Our target is cytochrome c from Burkholderiales: MRRNKTARGQRGLAALFLLTALSLSVEANAQAGREKAAQCFTCHGADGIAKTPDAPNLAGQNEAYLVKAINDYKSGARKHEIMAMMTRNLSAAEIGQLAAYYSRIEIVVKVP

Our starting antibody Fv, numbered sequentially along each chain, is: VH: QVQLVQSGAEVKKPGASVKVSCKGSGYTFTTFSMHWVRQAPGQRLEWIGEIDTKNGKTKYNQKFKGRVTLTVDISASTAYMELSSLRSEDTAVYYCARSWRGAHVFLDIWGQGTLVTVSS VL: DVVMTQSPLSLPVTPGEPASISCRSSQSLLDEDRYNYLNWYLQKPGQSPQLLIYGASFRMSGVPDRFSGSGSGTDFTLKISRVEAEDVGVYYCMQDLQLPYTFGQGTKVEIK

Folding the sequences together gives this model.
């Protein structure tokens, strides 16, 4: 009965490699998303709380809205000199990563 | 087009003062701070100071303690740098450069430079 | 003051070949949000400086992708993957973490 042990061993090793590869890929993508967002931190904050009076907070804003707003700055449909410059060379993938980062920041609201 | 246009070259004697102007155009003047940077012949760039064009607050390199004054005229979209008690080592090209008002310095647009020569 | 040290100070290059410029700071330029307060400028002959890279690795709009920045903390590198004739000039690193803001000595890149 060699069939069962060999097949089980190959399946087990392949499944383990697949699970570890997926886990490493997810961590690499999450790290890339944060690293891309670092270019925004000095104005919008790493926590999405703006550091400059002329920049909006981004924390918890709707992901689809952030994608649209970044694309509008990039295309010139929404005018802002600095944001146009900051967004001009962003790829669609990078825009998605930035929007995902900020939209997923959890906010807690205290109603007065 | 966004640009910064500086006043022309100056020749001064030791002990005198110089006032360099920097006129911004093509952008909202008060949304950017104005920085001043100089470069003596064959030397590295040297940061002099910054003025917040909206509220007039200044930051100075301590090296120029008491000799430099930064001002703005918002209605003219013009920043000024005055350097007093000039010495021969103040011979340099003086640049203005704008930065977004924020937590770090983006010197994204620079003036053409103003040569100040200090000689006896 | 934070001392910025560049090497080499003179870098003759053959067109089409890579170039690499090192910058070291006397203090860490990394903040707790993993942002590096390190910028790269190019001063072409007879011109004012132009900003190439901010935050150690983020390219300014309009800067060709053959320019890349890397490093963190105290050690930073600017790379040009394939030097072109228009890339000649003096490259400066600059820290904007602490007053007074300070520049490196410059690296003169020339076509040989």
């Amino acid at each position: 009965m060699r069939r069962n042990k060999t097949a089980r061993g190959q399946r087990g090793l392949a499944a383990l490699f697949l699970l570890t590869a997926l886990s490493l890929s997810v961590e690499a993508n999450a790290q890339a998303g944060r690293e891309k967002a670092a270019q925004c931190f000095t104005c919008h904050g790493a926590d999405g709380i703006a550091k400059t009076p002329d920049a909006p907070n981004l924390a918890g804003q709707n992901e689809a809205y952030l994608v649209k707003a970044i694309n509008d700055y990039k295309s010139g449909a929404r005018k802002h000199e600095i944001m146009a410059m900051m967004t001009r060379n962003l790829s669609a993938a990078e825009i998605g990563q930035l929007a995902a980062y900020y939209s997923r920041i959890e906010i807690v609201v205290k109603v007065p | 087009q966004v640009q910064l246009v500086q006043s022309g070259a100056e020749v001064k004697k030791p002990g005198a003062s110089v006032k360099v102007s920097c006129k911004g155009s093509g952008y909202t003047f008060t949304t950017f701070s104005m920085h001043w940077v100089r470069q003596a012949p064959g030397q590295r760039l040297e940061w002099i100071g910054e003025i917040d064009t909206k509220n007039g607050k200044t930051k100075y390199n301590q090296k120029f303690k008491g000799r430099v004054t930064l001002t703005v005229d918002i209605s003219a979209s013009t920043a000024y740098m005055e350097l007093s008690s000039l010495r021969s080592e103040d011979t340099a090209v003086y640049y203005c450069a704008r930065s977004w008002r924020g937590a770090h310095v983006f010197l994204d647009i620079w003036g053409q430079g103003t040569l100040v020569t200090v000689s006896s | 003051d934070v001392v910025m040290t560049q090497s080499p100070l003179s870098l003759p290059v053959t067109p089409g070949e890579p170039a690499s410029i090192s910058c070291r700071s006397s203090q860490s330029l990394l903040d707790e949000d993993r942002y590096n307060y390190l910028n790269w400028y190019l001063q072409k002959p007879g011109q004012s400086p132009q900003l190439l890279i901010y935050g150690a690795s983020f390219r300014m709009s309009g800067v060709p992708d053959r320019f890349s920045g890397s490093g963190s903390g105290t050690d930073f590198t600017l790379k040009i993957s394939r030097v072109e004739a228009e890339d000649v000039g003096v490259y400066y690193c600059m820290q904007d973490l602490q007053l007074p803001y300070t520049f490196g000595q410059g690296t003169k890149v020339e076509i040989k």

Every structure and outcome here is a computed prediction, and none has been measured.

We begin with VH A103L, in CDR-H3, where the alanine just grazes target T42 and T52. Against the incumbent, our best design so far and for now the starting one, this variant loses on predicted affinity. The model cannot place it reliably on the target. Perhaps leucine needs more room than this spot offers.

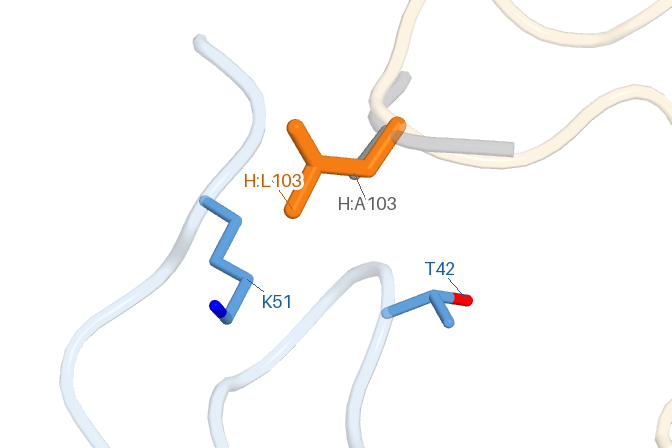
VH A103L is overlaid on the incumbent's pose, with the old side chain gray, the new one orange, and target T42 and K51 blue. Throughout, dashed lines are the polar contacts of just the one model drawn; a bond that most other predictions lack is treated as absent in the text.

Next is VL Y35Q+Y54E. VL Y35, in CDR-L1, rests on target A38 and T42, while the framework residue VL Y54 lies against target Q39 and M86. Grafting this pair onto the incumbent is predicted to loosen its grip greatly. No dependable pose emerges. Two broad rings give way to flexible polar groups, which probably costs packing, though we cannot divide the blame.

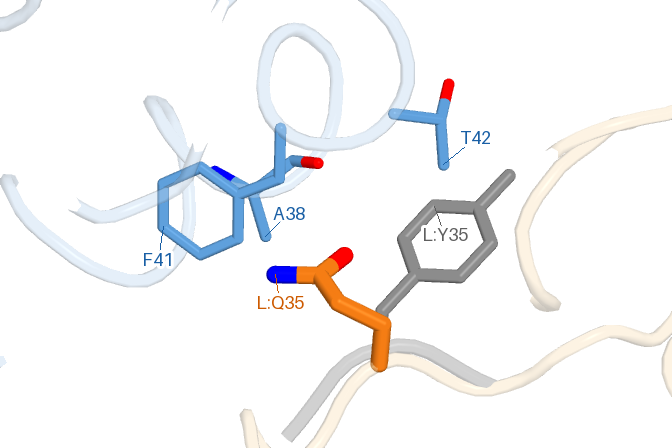
VL Y35Q is overlaid on the incumbent's pose beside target A38, F41 and T42.

Now take VH T31I, in CDR-H1, where the threonine brushes target D54. The computed effect is reduced engagement relative to the incumbent. The bound geometry is uncertain, but a purely greasy side chain may be a poorer neighbor for that aspartate than a hydroxyl is.

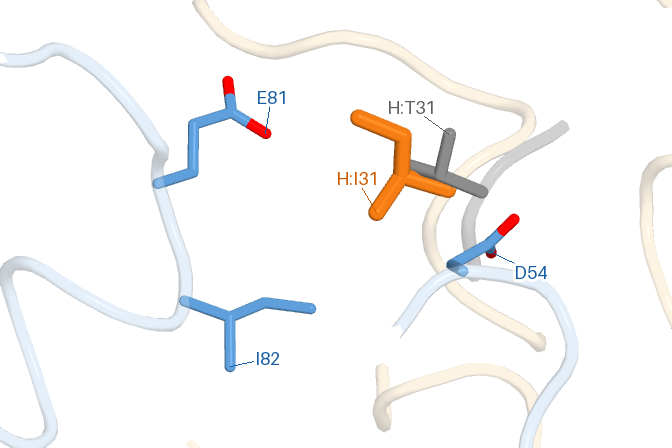
VH T31I appears with target D54, E81 and I82.

In the same loop, VH Y27W replaces a tyrosine that only skims target E81. When it is introduced, the modelled complex is far weaker. There is no trustworthy pose, and so faint an original contact does not explain so large a loss.

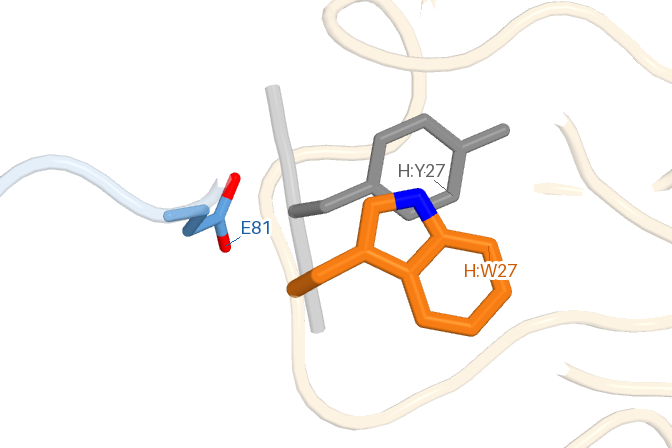
VH Y27W appears with target E81.

Consider VH R101L + VL Y35Q. The CDR-H3 arginine lightly touches target T52, P53 and D54, and the tyrosine covers target A38 and T42. What this pair does, basically, is cut predicted binding sharply. The model settles on no clear arrangement. Both variants containing VL Y35Q have fared badly, which casts suspicion on losing that ring, but each carries another replacement.

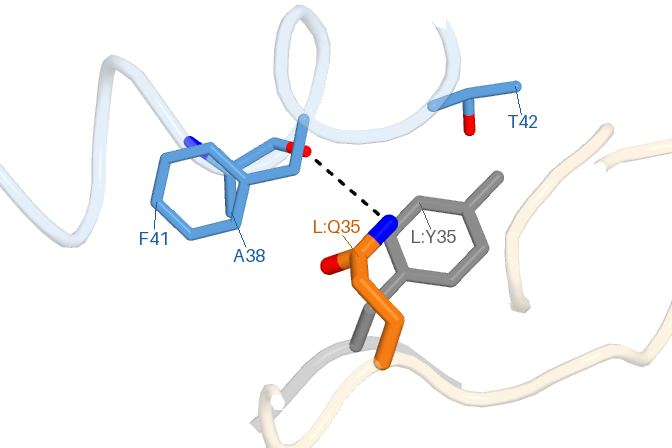
VL Y35Q is shown with target A38, F41 and T42.

In VH R98Y + VL F58Q, we replace a CDR-H3 arginine that forms a salt bridge with target E81, and a CDR-L2 phenylalanine that sits against target A38 and Q39. Our model suggests that this severely hinders recognition. It offers no reliable new contacts. Losing the charge pair, the ring's cover over the helix, or both could be responsible.

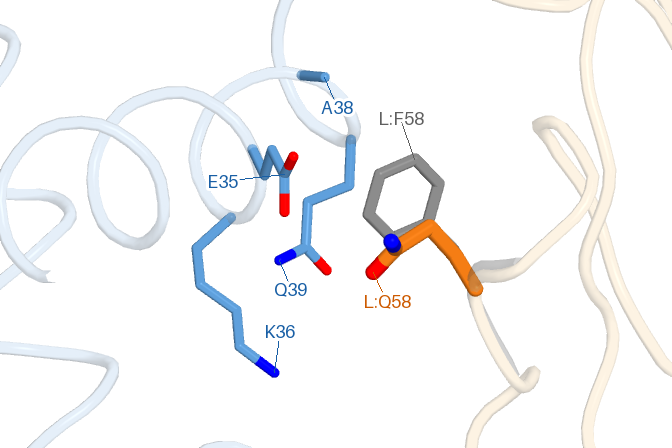
VL F58Q is overlaid on the incumbent's pose beside target E35, K36, A38 and Q39.

VH H104E changes a CDR-H3 histidine that barely reaches target T42. Against the incumbent, still the starting design, the variant loses on predicted affinity. Its placement is unresolved, so we can only guess that a carboxylate is costly to shield from water so near the target's helix.

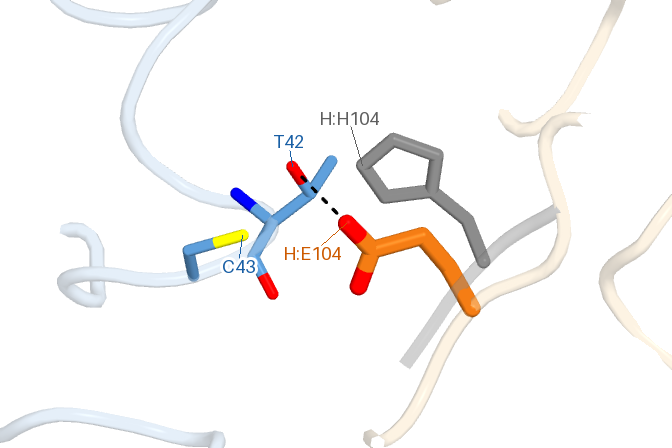
VH H104E appears with target T42 and C43.

Also in CDR-H3 is VH W100I. The tryptophan spreads across target T52, D54, H80 and I82. Grafting this replacement onto the incumbent greatly improves its predicted grip, and the variant becomes the new incumbent.

The isoleucine nestles against target I82 and M85, and the surrounding contacts shift. VH T28 gains backbone and side-chain hydrogen bonds to target E81, and VH T31 now meets target I82. Meanwhile, the salt bridge from VH R98 to target E81 goes, as does the packing of VL M60 and VL S61 on target M85. A compact, branched hydrocarbon probably suits this nonpolar helical patch better than the bulky indole, letting CDR-H1 settle closer. Notice that a side chain can touch less of the target and still serve the design better.

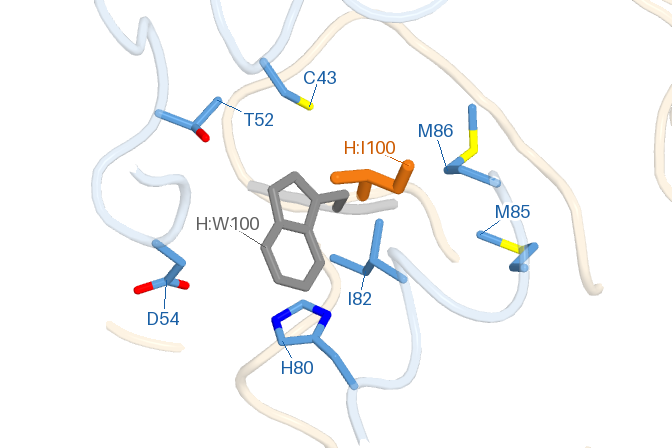
VH W100I appears with target C43, T52, D54, H80, I82, M85 and M86.

On that background comes VH R101S + VL Y35W. In the incumbent, the arginine now makes a salt bridge with target D54, and the tyrosine still lies on target A38 and T42. The modelled effect on engagement is a steep reduction. No convincing pose is found. Serine cannot keep the salt bridge, and tryptophan may be too large for the tyrosine's place; either could matter.

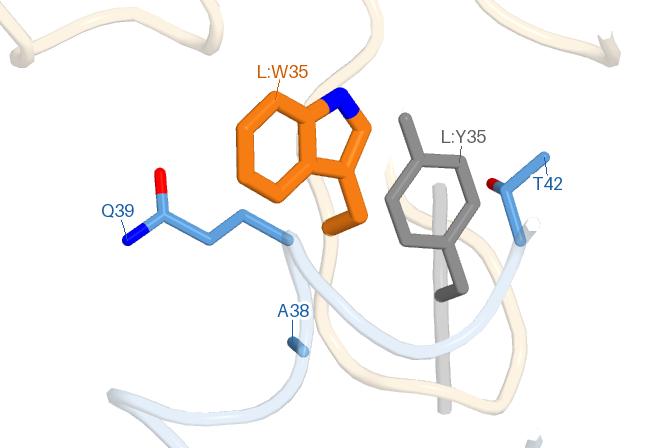
VL Y35W appears with target A38, Q39 and T42.

Let's turn to VH H104A + VL M60F. The histidine now presses on target T42, and the CDR-L2 methionine hydrogen-bonds through its backbone to target N89. When these replacements are introduced, the predicted complex is tighter, so both are carried forward.

The alanine keeps the contact with target T42, and neighboring VH A103 joins it. The phenylalanine keeps the backbone bond and adds packing against target M85. VH R101 loses its salt bridge to target D54, and VH F106 loses contact with target M85. Plausibly the smaller residue lets CDR-H3 approach while the ring covers the target's methionine, but neither is tested alone.

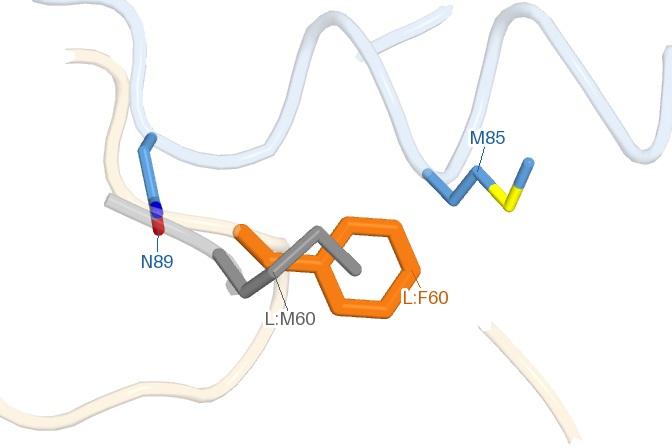
VL M60F appears with target M85 and N89.

Back in CDR-H1, VH F32I replaces a ring that leans on target I82. What this does, basically, is leave predicted binding about as it was, and the incumbent stays. The isoleucine finds no lasting contact, but VH R98 regains its salt bridge to target E81, and VH A103 forms a backbone-to-backbone hydrogen bond with target T42. Those gains may offset the lost packing.

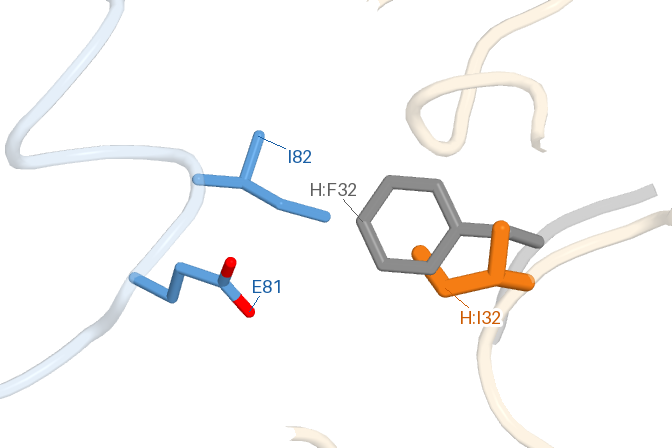
VH F32I appears with target E81 and I82.

VH F106V + VL F58L exchanges two rings for smaller aliphatic groups. The first, in CDR-H3, rests on target M86, and the second on target A38 and Q39. Our model suggests that the pair hinders recognition.

The leucine keeps the ring's partners, whereas the valine has no consistent hold on the target. VL D33 also loses its backbone hydrogen bond to target R34. New contacts link VH T31 to target E81, VH F32 to target M85, and VH R101 to target D54, apparently without compensating. Valine may be too short to reach target M86, although the leucine could contribute to the loss.

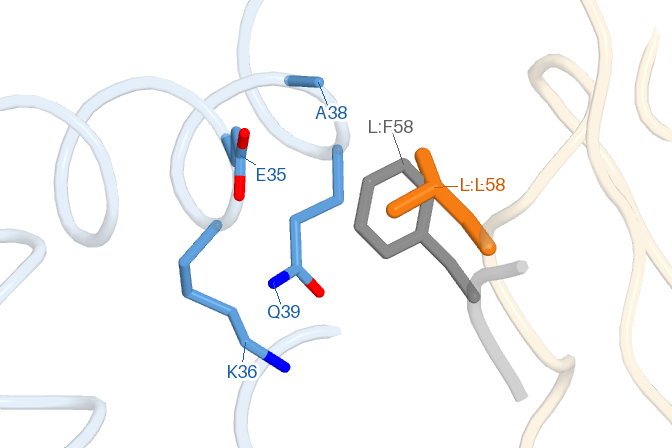
VL F58L appears with target E35, K36, A38 and Q39.

Now consider VH A103S + VL R34G. The alanine sits against target T42, and the CDR-L1 arginine has no regular partner on the target. Against the incumbent, this variant wins on predicted affinity and takes its place.

The serine hydrogen-bonds to both the backbone and the side chain of target T42. The glycine just brushes target A38, and VL Y37 gains packing on target T42. A small hydroxyl seems to fit where leucine, on the earlier background, may have been too bulky. Removing the arginine may also help CDR-L1 settle, so the credit belongs to the pair.

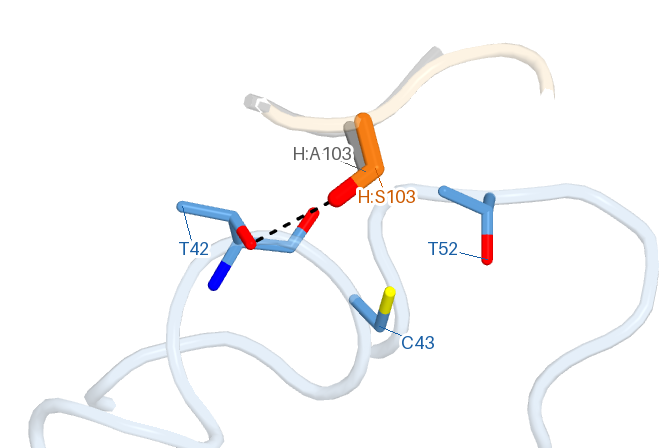
VH A103S appears with target T42, C43 and T52.

In CDR-L2 we have VL F58Q+S61Q. The phenylalanine covers target A38 and Q39, and the serine both touches and hydrogen-bonds to target R88. Grafting these onto the incumbent is expected to loosen its grip greatly.

VL Q58 still meets target Q39 and bonds to the backbone of target E35, but no longer covers target A38. VL Q61 preserves both interactions with target R88. Between them, VL R59 and VL F60 lose their backbone hydrogen bonds to target N89. The loop probably shifts, at a cost that the new hydrogen bond cannot repay.

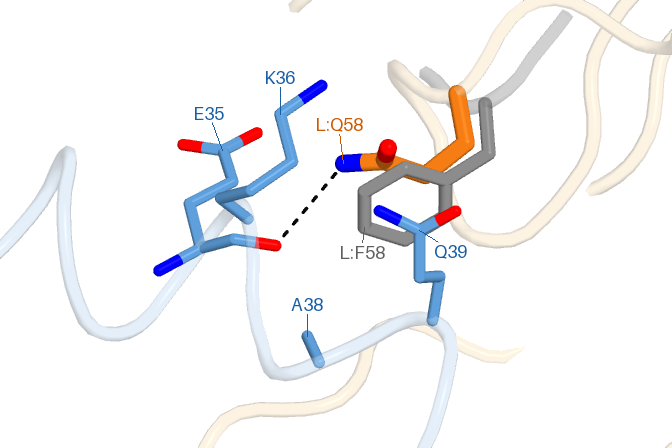
VL F58Q is shown with target E35, K36, A38 and Q39.

The best design overall, predicted to bind far better than the start, carries VH W100I+A103S+H104A and VL R34G+M60F: VH: QVQLVQSGAEVKKPGASVKVSCKGSGYTFTTFSMHWVRQAPGQRLEWIGEIDTKNGKTKYNQKFKGRVTLTVDISASTAYMELSSLRSEDTAVYYCARSIRGSAVFLDIWGQGTLVTVSS VL: DVVMTQSPLSLPVTPGEPASISCRSSQSLLDEDGYNYLNWYLQKPGQSPQLLIYGASFRFSGVPDRFSGSGSGTDFTLKISRVEAEDVGVYYCMQDLQLPYTFGQGTKVEIK

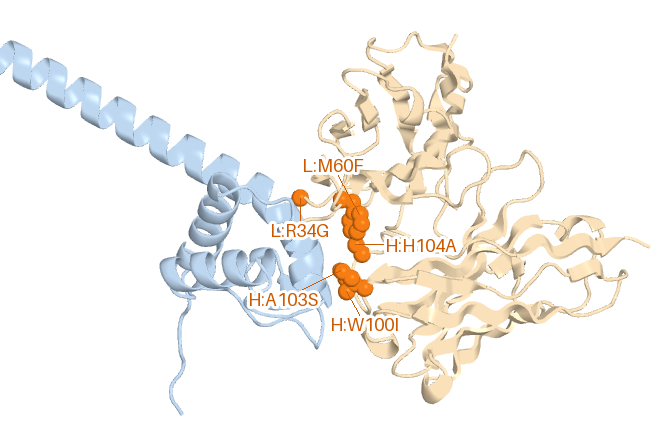
The whole final complex shows the target in pale blue, the binder in pale orange, and the side chains that differ from the start as orange spheres.

So what does this target want? On the nonpolar patch formed by target I82, M85 and M86, the predictions favor a compact hydrophobe at VH 100, the clearest single gain, surrounded by rings at VH 106, VL 54 and VL 60. The ring at VH 32 appears more negotiable. Hydrogen bonds border this patch, from VH T28 to target E81, from VL S61 to target R88, and from the CDR-L2 backbone to target N89.

Along the helix bearing target A38, Q39 and T42, the predictions favor tyrosine at VL 35 and phenylalanine at VL 58, with small residues nearby: serine at VH 103, alanine at VH 104 and glycine at VL 34. Much of that evidence comes from paired replacements.

They disfavor tryptophan at VH 27 or VH 100, isoleucine at VH 31, leucine at VH 103, glutamate at VH 104, and combinations that trade the VL contact rings for flexible polar side chains.